Interviewer: What is the target, and where does the antibody meet it?

Designer: It is an MqsR family toxin from a type II toxin-antitoxin system in Pseudomonadota. The antibody Fv covers a patch of helices, strands and loops where acidic residues lie among hydrophobic ones.

Interviewer: The target sequence is: MPVKRTPHHDLKAIQAKFADVDTLEITSKAARDAQKIGYSLEDIVDVVQALEPGDFIKSETAHNPPNHRLWHDTYNIPCDGLWLYLKFAGETLIDVVLTSFKEV

The starting Fv is: VH: QVQLVQSGAEVKKPGSSVKVSCKASGYDFSTSAISWVRQAPGQGLEYLGYILTYDGKANYNDKFKGRVTITADKSTSTAYMELSSLRSEDTAVYYCARPIAFPIKGPGGVWGQGTMVTVSS VL: DVVMTQSPLSLPVTLGQPASISCRSSQSLQHNGGSNYLYWFQQRPGQSPRRLIYKASNRVSGVPDRFSGSGSGTDFTLKISRVEAEDVGVYYCMQDLQGPLTFGQGTKLEIK

This is the structural model for those sequences.
């Protein structure tokens, strides 16, 4: 499976796309996992806006099911005593979705 | 409007326990963690831990080594912090807060008004 | 635990003059050559703390531009370019790179 050490999806473009709750595209699972650790949709948007290149971990194609066009960009960010795990998945910026928001 | 309202001041003897309440209103209690921080007179702020109100899981600063217990009651939208085996150095104002350390532009979390706990013989 | 050390602990300042508060951490607060996870809080008399600066140098919305943060690694500074009467209070640095969250001792700013 291809893995990259640079984001597949441009972080600034993701941040522009997900600039507020009305434009945030997030899976039900990620939103529920965020709720379990005390993060509202507004909090999620704020964390996405706080991401920086140094928070990037890896980019790799989907494993389950395998899809060489579907890229997962993973970020870790410290927030309020937690290390948060965020993942953006999509083939392009048009279809990218926040698919994970949880504690590392 | 979001509010955190704490229980009143307490005077305790060494060796006893104190339980401070923090009642939340103006939001869905299950959607935000509650953190606890204290401030001894003339001293800095000290983090005690937090509770995830969704499922009741708590995380503690190891410094307090089993003396602190943080709980939540969804039915009353109230979080509690209990500190046992009290010592004079536990004299402090105790605050509850929604998350305080966001790496973000917005104003941050909401704090309770504080609860003075005095430990003296 | 990461130890946060502030200086000075007491800072009397004449109105309209600059003020500077130092914060040192026992470990680097820089993440992967990027941002420093160092925060500044202000606690006015009788009030709960409020956040002024996030990630060492970024002002929170609504914080006056006379406040600025700088520094990297283990050494950080909060500056107030012209102290106003409303700036009286205690200022804390805090780190959120390594759990648990830890604060400096506080710096009491007062008008002399």
């Amino acid at each position: 499976m291809p893995v990259k050490r640079t984001p597949h999806h441009d972080l600034k473009a993701i941040q522009a796309k997900f600039a507020d709750v009305d434009t945030l595209e997030i899976t039900s699972k990620a939103a529920r996992d965020a709720q379990k650790i005390g993060y509202s949709l507004e909090d999620i948007v704020d964390v996405v806006q706080a991401l920086e290149p140094g928070d990037f971990i890896k980019s790799e194609t989907a494993h389950n099911p395998p899809n060489h066009r579907l890229w997962h960009d993973t970020y870790n960010i410290p927030c309020d005593g937690l290390w948060l795990y965020l993942k953006f998945a999509g083939e392009t910026l048009i279809d990218v979705v926040l698919t994970s928001f949880k504690e590392v | 409007q979001v509010q955190l309202v704490q229980s009143g001041a307490e005077v305790k003897k060494p060796g006893s326990s104190v339980k401070v309440s923090c009642k939340a209103s103006g939001y869905d209690f299950s959607t935000s963690a509650i953190s606890w921080v204290r401030q001894a007179p003339g001293q800095g702020l000290e983090y005690l831990g937090y509770i995830l109100t969704y499922d009741g899981k708590a995380n503690y600063n190891d410094k307090f080594k089993g003396r602190v217990t943080i709980t939540a009651d969804k039915s009353t939208s109230t979080a509690y912090m209990e500190l046992s085996s009290l010592r004079s150095e536990d004299t402090a104002v105790y605050y509850c807060a929604r998350p305080i350390a966001f790496p973000i532009k917005g104003p941050g979390g909401v704090w309770g008004q504080g609860t003075m706990v005095t430990v003296s013989s | 635990d990461v130890v946060m050390t502030q200086s000075p602990l007491s800072l009397p300042v004449t109105l309209g003059q600059p003020a500077s508060i130092s914060c040192r951490s026992s470990q680097s607060l820089q993440h992967n050559g990027g941002s420093n996870y160092l925060y500044w809080f202000q606690q006015r008399p009788g009030q709960s703390p409020r956040r002024l600066i996030y990630k060492a140098s970024n002002r929170v919305s609504g914080v006056p531009d006379r406040f600025s943060g700088s520094g990297s690694g283990t050494d950080f500074t909060l500056k107030i370019s012209r102290v106003e009467a409303e700036d009286v209070g205690v200022y804390y640095c805090m780190q959120d790179l390594q759990g648990p969250l830890t604060f400096g001792q506080g710096t009491k700013l007062e008008i002399k």

Each chain is numbered sequentially, without an antibody numbering scheme. How much here is measured?

Designer: Nothing. The structures and all effects on binding are computed predictions, plausible guesses at best.

Interviewer: The first trial is heavy-chain L52E, in CDR-H2. What happens?

Designer: It is predicted to be severely damaging. Leucine rests against target Ile37, whereas the glutamate variant cannot be placed reliably. A negative charge probably suits this hydrophobic contact poorly. The starting design remains the template, the running best on which each substitution is made.

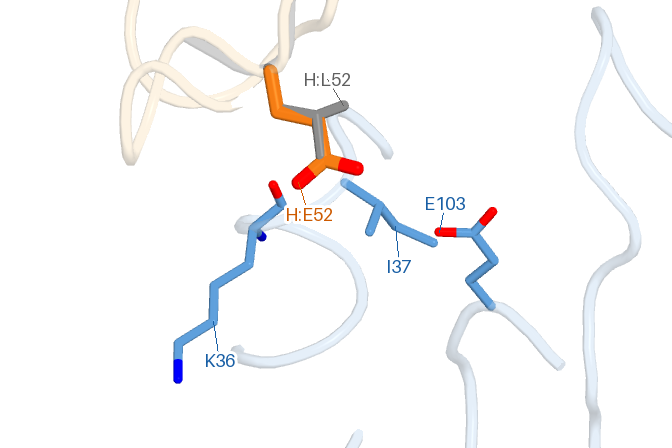
Heavy-chain L52E is overlaid on the earlier pose, with the old side chain gray, the new orange, and target Lys36, Ile37 and Glu103 blue. In every panel, a dashed line is a polar contact in that particular model; the text counts only contacts that most of the models share.

Interviewer: What about heavy-chain A33R, in CDR-H1?

Designer: This is predicted to be advantageous and joins the template. Alanine only grazes target Ile37 and Gly38, while arginine reaches Asp80 and Leu82, suggesting that it fills unused space. Contacts also change elsewhere: light-chain Lys55 gains a salt bridge to target Asp55, and heavy-chain Pro103 loses its packing.

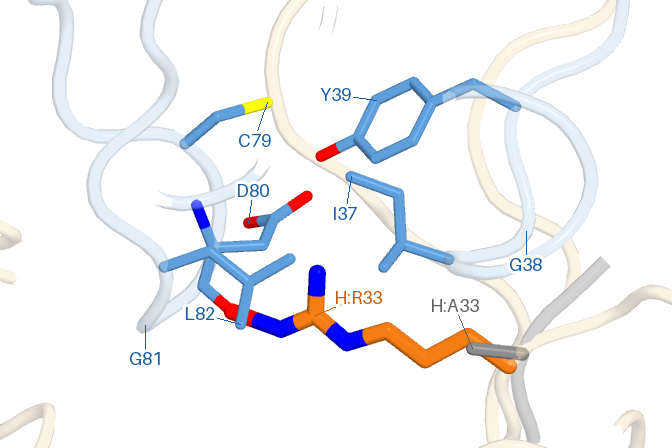
Heavy-chain A33R is shown with target Ile37, Gly38, Asp80 and Leu82.

Interviewer: And light-chain G99P, in CDR-L3?

Designer: It is predicted to be tolerated, leaving the template unchanged. Glycine has no stable target contact, and proline merely brushes target Gly81 and Trp83, so the rigid ring seems to add little.

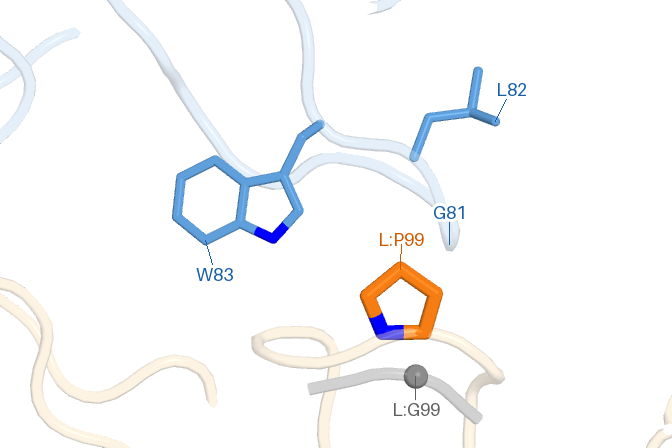
Light-chain G99P appears beside target Gly81, Leu82 and Trp83.

Interviewer: How does heavy-chain K105L, in CDR-H3, fare?

Designer: Leucine is predicted to be tolerated, but is not kept. It gives up lysine's salt bridge to target Asp20 and leans on Gln49 instead of Asp46. Its backbone still hydrogen-bonds to target Asp46, which may explain why the side chain is replaceable.

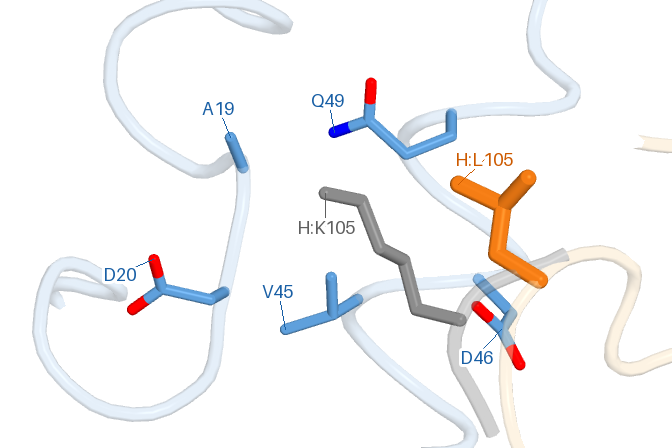
Heavy-chain K105L is shown with target Asp20, Asp46 and Gln49.

Interviewer: What does light-chain Y37T do in CDR-L1?

Designer: The prediction is that it is tolerated, and tyrosine stays. Threonine still touches target Pro78 but loses the hydrogen bond to Asp55. Light-chain His31 picks up contacts with target Asp55 and Asn76, possibly compensating.

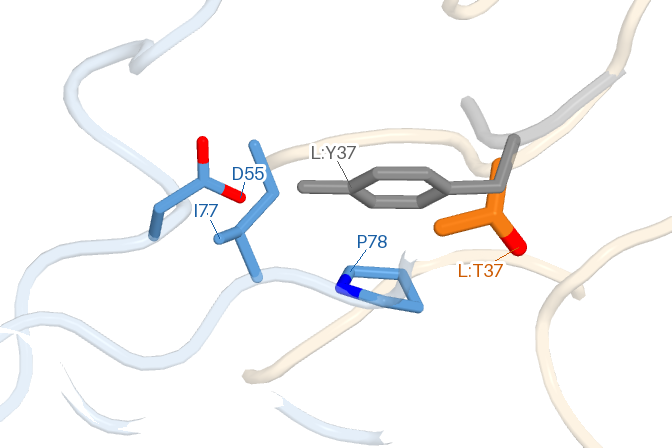
Light-chain Y37T appears with target Asp55, Ile77 and Pro78.

Interviewer: Back in CDR-H1, what about heavy-chain R33L?

Designer: This too is predicted to be tolerated, with arginine remaining in the template. Leucine loses contact with target Asp80 but retains Leu82. That suggests reaching Leu82 matters more here than carrying a positive charge.

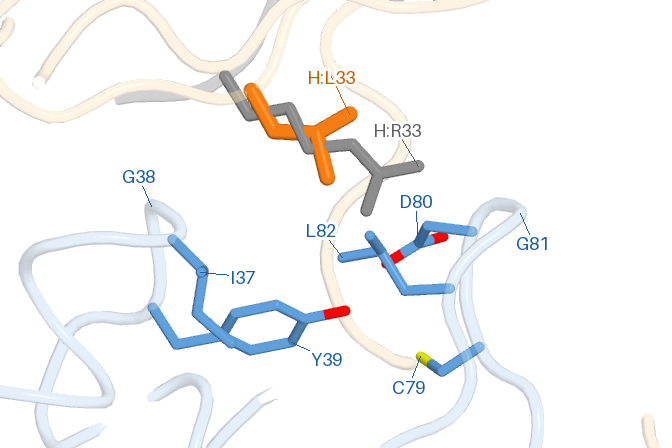
Heavy-chain R33L is shown with target Tyr39, Asp80 and Leu82.

Interviewer: And light-chain D96E, in CDR-L3?

Designer: It is predicted to be damaging and is dropped. Aspartate hydrogen-bonds to the backbone of target Asp80 and Gly81, despite Asp80's like charge. Glutamate lies against target Cys79 and Asp80 but loses the Gly81 bond. Its extra methylene probably spoils the fit to this loop.

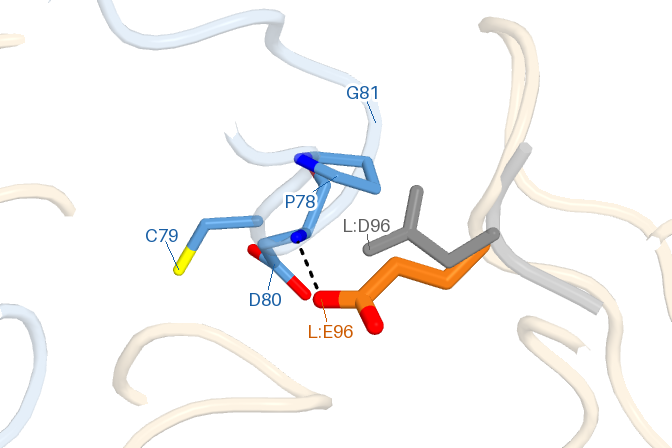
Light-chain D96E appears beside target Cys79, Asp80 and Gly81.

Interviewer: What comes of heavy-chain P107E, in CDR-H3?

Designer: Glutamate is predicted to be advantageous, so the template becomes heavy-chain A33R/P107E. Its own contacts do not explain this: proline skims target Glu42, and glutamate holds nothing consistently. Elsewhere, a few contacts go, while heavy-chain Ala101 gains a backbone-to-backbone hydrogen bond with target Asp80, and heavy-chain Phe102 trades target Ala50 for Tyr39 and Asp43. Removing proline may let the loop settle differently.

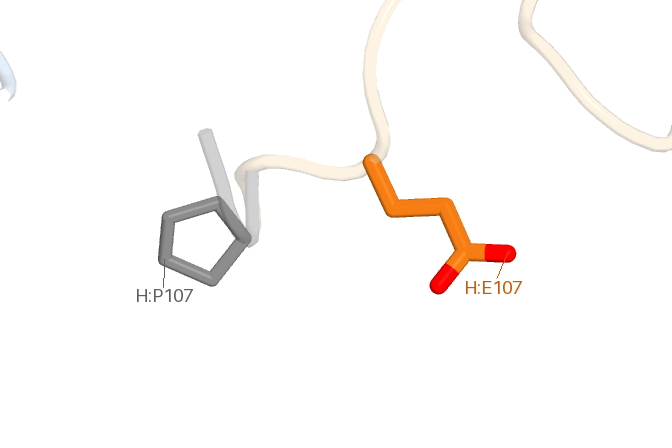
Heavy-chain P107E is shown with the old binder overlaid on the new pose and no target residue near enough to draw.

Interviewer: And its neighbor, heavy-chain G106S?

Designer: Serine is predicted to be tolerated and is not carried forward. It just reaches target Asp46, where glycine has no lasting contact. Heavy-chain Arg33 exchanges a hydrogen bond to the target's Asp80 backbone for bonds to Ile37 and Tyr39, apparently an even trade.

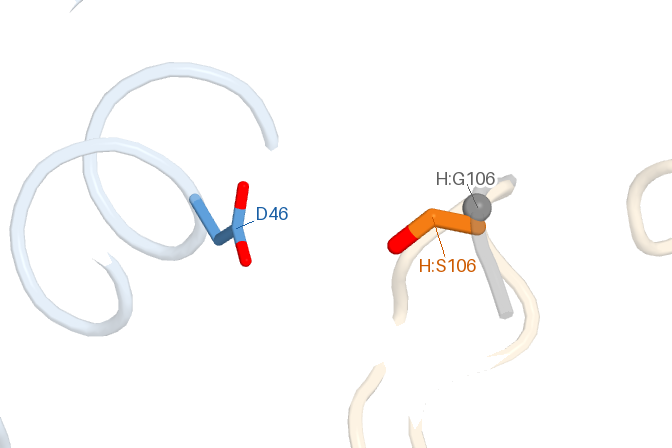
Heavy-chain G106S appears near target Asp46.

Interviewer: What about light-chain K55Y, in CDR-L2?

Designer: The substitution is predicted to be tolerated, and the template stands. Lysine forms a salt bridge with target Glu52 and a hydrogen bond to the Ala50 backbone, while tyrosine hardly meets either. New contacts with those residues, from light-chain Ser35 and heavy-chain Ile104, may offset the loss.

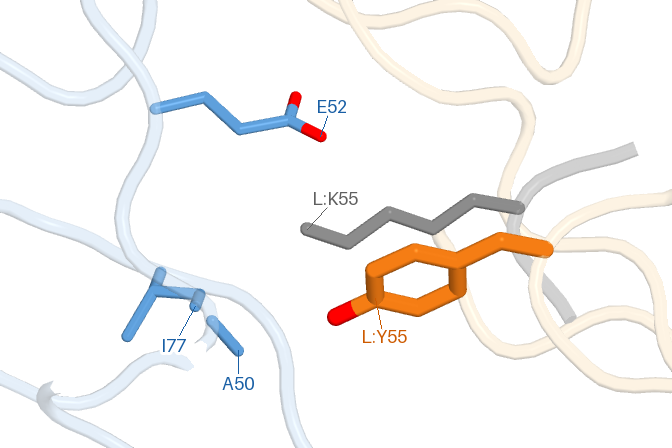
Light-chain K55Y is shown with target Ala50, Glu52 and Ile77.

Interviewer: How does heavy-chain A101D, in CDR-H3, turn out?

Designer: It is predicted to be damaging, so alanine stays. Alanine's backbone hydrogen-bonds to target Asp80, but aspartate makes only glancing contact with Cys79 and Asp80. Repulsion between the two carboxylates is a likely cause.

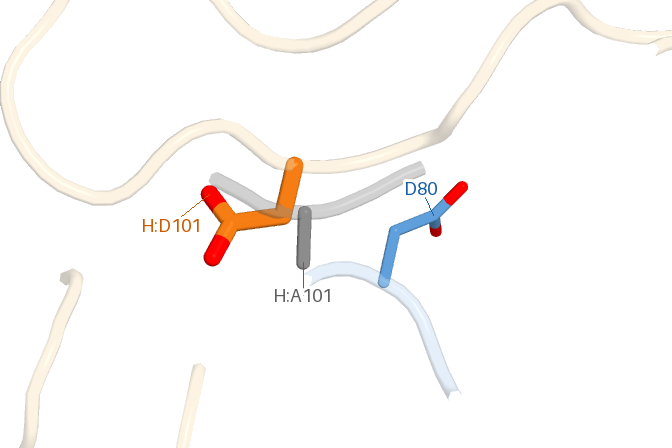
Heavy-chain A101D appears beside target Asp80.

Interviewer: What happens with heavy-chain R33F?

Designer: Phenylalanine is predicted to be damaging and is discarded. In this template, arginine forms a salt bridge and a hydrogen bond with target Asp80. The ring touches Asp80 and Leu82 without either bond, the pose shifts, and heavy-chain Ala101 loses its backbone pairing with target Asp80. Since leucine is tolerated in the earlier template, rigid bulk seems a likelier cause than lost charge alone.

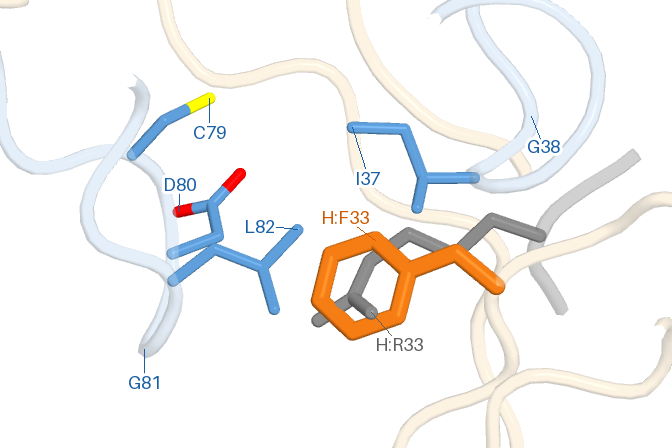
Heavy-chain R33F is shown with target Ile37, Asp80 and Leu82.

Interviewer: And light-chain D96N?

Designer: That is predicted to be severely damaging, and aspartate stays. Asparagine keeps the hydrogen bond to the target's Gly81 backbone but loses both the bond and the packing at Asp80. Glutamate and asparagine each preserve only part of aspartate's grip, suggesting that length and charge both matter. The contacts do not fully explain why this loss is so large.

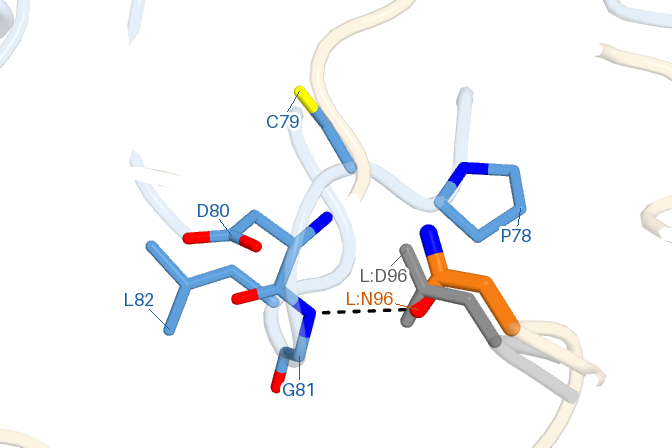
Light-chain D96N appears with target Cys79, Asp80 and Gly81.

Interviewer: What does heavy-chain P99R do in CDR-H3?

Designer: It is predicted to be advantageous and enters the template. Proline sits against target Asp80, whereas arginine forms salt bridges with Asp43 and Asp46. These lie about a helical turn apart, so a long, positive side chain plausibly benefits from engaging both.

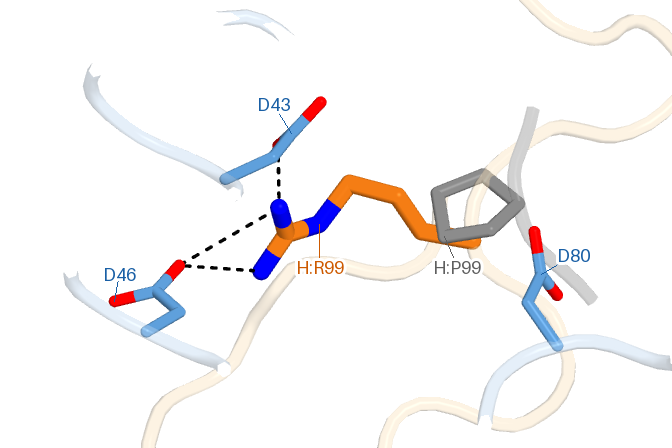
Heavy-chain P99R is shown with target Asp43, Asp46 and Asp80.

Interviewer: Returning to CDR-H2, what about heavy-chain L52Q?

Designer: Glutamine is predicted to be tolerated, without displacing leucine from the template. It preserves the contact with target Ile37 and adds a hydrogen bond to the Lys36 backbone. Its shape resembles glutamate's, which points to charge as the problem in L52E, although the templates differ.

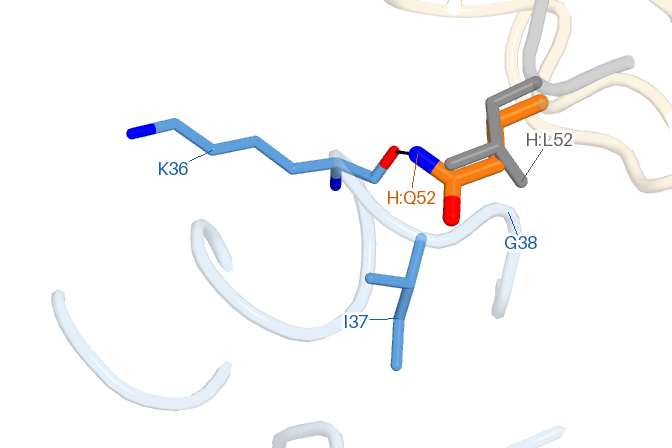
Heavy-chain L52Q appears beside target Lys36, Ile37 and Gly38.

Interviewer: And heavy-chain T31Y, in CDR-H1?

Designer: It is predicted to be tolerated and is not retained. Threonine hydrogen-bonds to target Gln35 and nestles against Gln35, Gly38 and Tyr39. Tyrosine keeps only the Gln35 packing, and the contacts leave unclear why that costs so little.

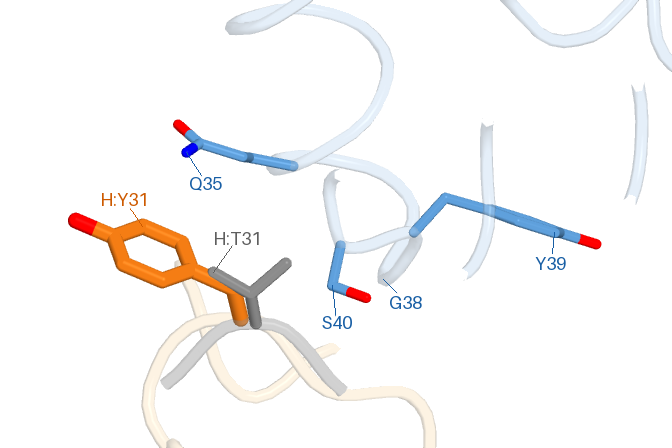
Heavy-chain T31Y is shown with target Gln35, Gly38 and Tyr39.

Interviewer: Which design is best overall?

Designer: Heavy-chain A33R/P99R/P107E, with the light chain unchanged. The combination is predicted to be strongly advantageous over the start, and its interface is modelled with confidence. Its sequence is: VH: QVQLVQSGAEVKKPGSSVKVSCKASGYDFSTSRISWVRQAPGQGLEYLGYILTYDGKANYNDKFKGRVTITADKSTSTAYMELSSLRSEDTAVYYCARRIAFPIKGEGGVWGQGTMVTVSS VL: DVVMTQSPLSLPVTLGQPASISCRSSQSLQHNGGSNYLYWFQQRPGQSPRRLIYKASNRVSGVPDRFSGSGSGTDFTLKISRVEAEDVGVYYCMQDLQGPLTFGQGTKLEIK

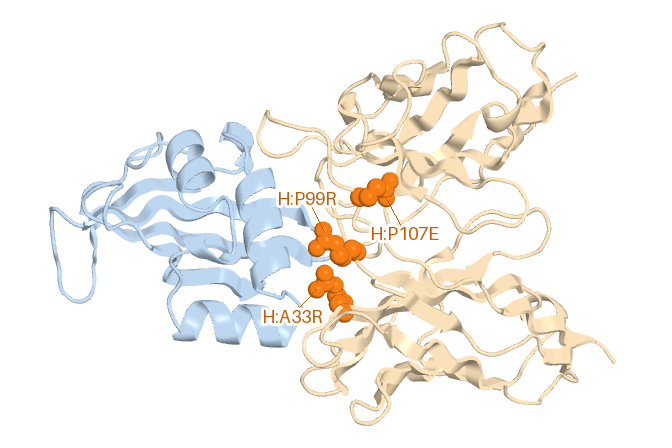
The whole final complex shows the target in pale blue, the binder in pale orange, and side chains that differ from the start as orange spheres.

Interviewer: So what does this target want from a binder?

Designer: The predictions favor a precise hold on the target's Asp80 and Gly81 loop: aspartate at light-chain 96, alanine at heavy-chain 101 with its backbone bonds intact, and arginine or leucine at heavy-chain 33 to reach target Leu82. They also favor arginine at heavy-chain 99 facing the acidic helix, an uncharged side chain at heavy-chain 52 against target Ile37, and glutamate over proline at heavy-chain 107, probably indirectly.

Heavy-chain Phe102 supplies broad aromatic packing, and light-chain His31 and Leu97 cover target Trp83, though no trial varies them. The predictions argue against negative charge at heavy-chain 52 or 101, a bulky ring at heavy-chain 33, and even conservative substitutions of light-chain Asp96.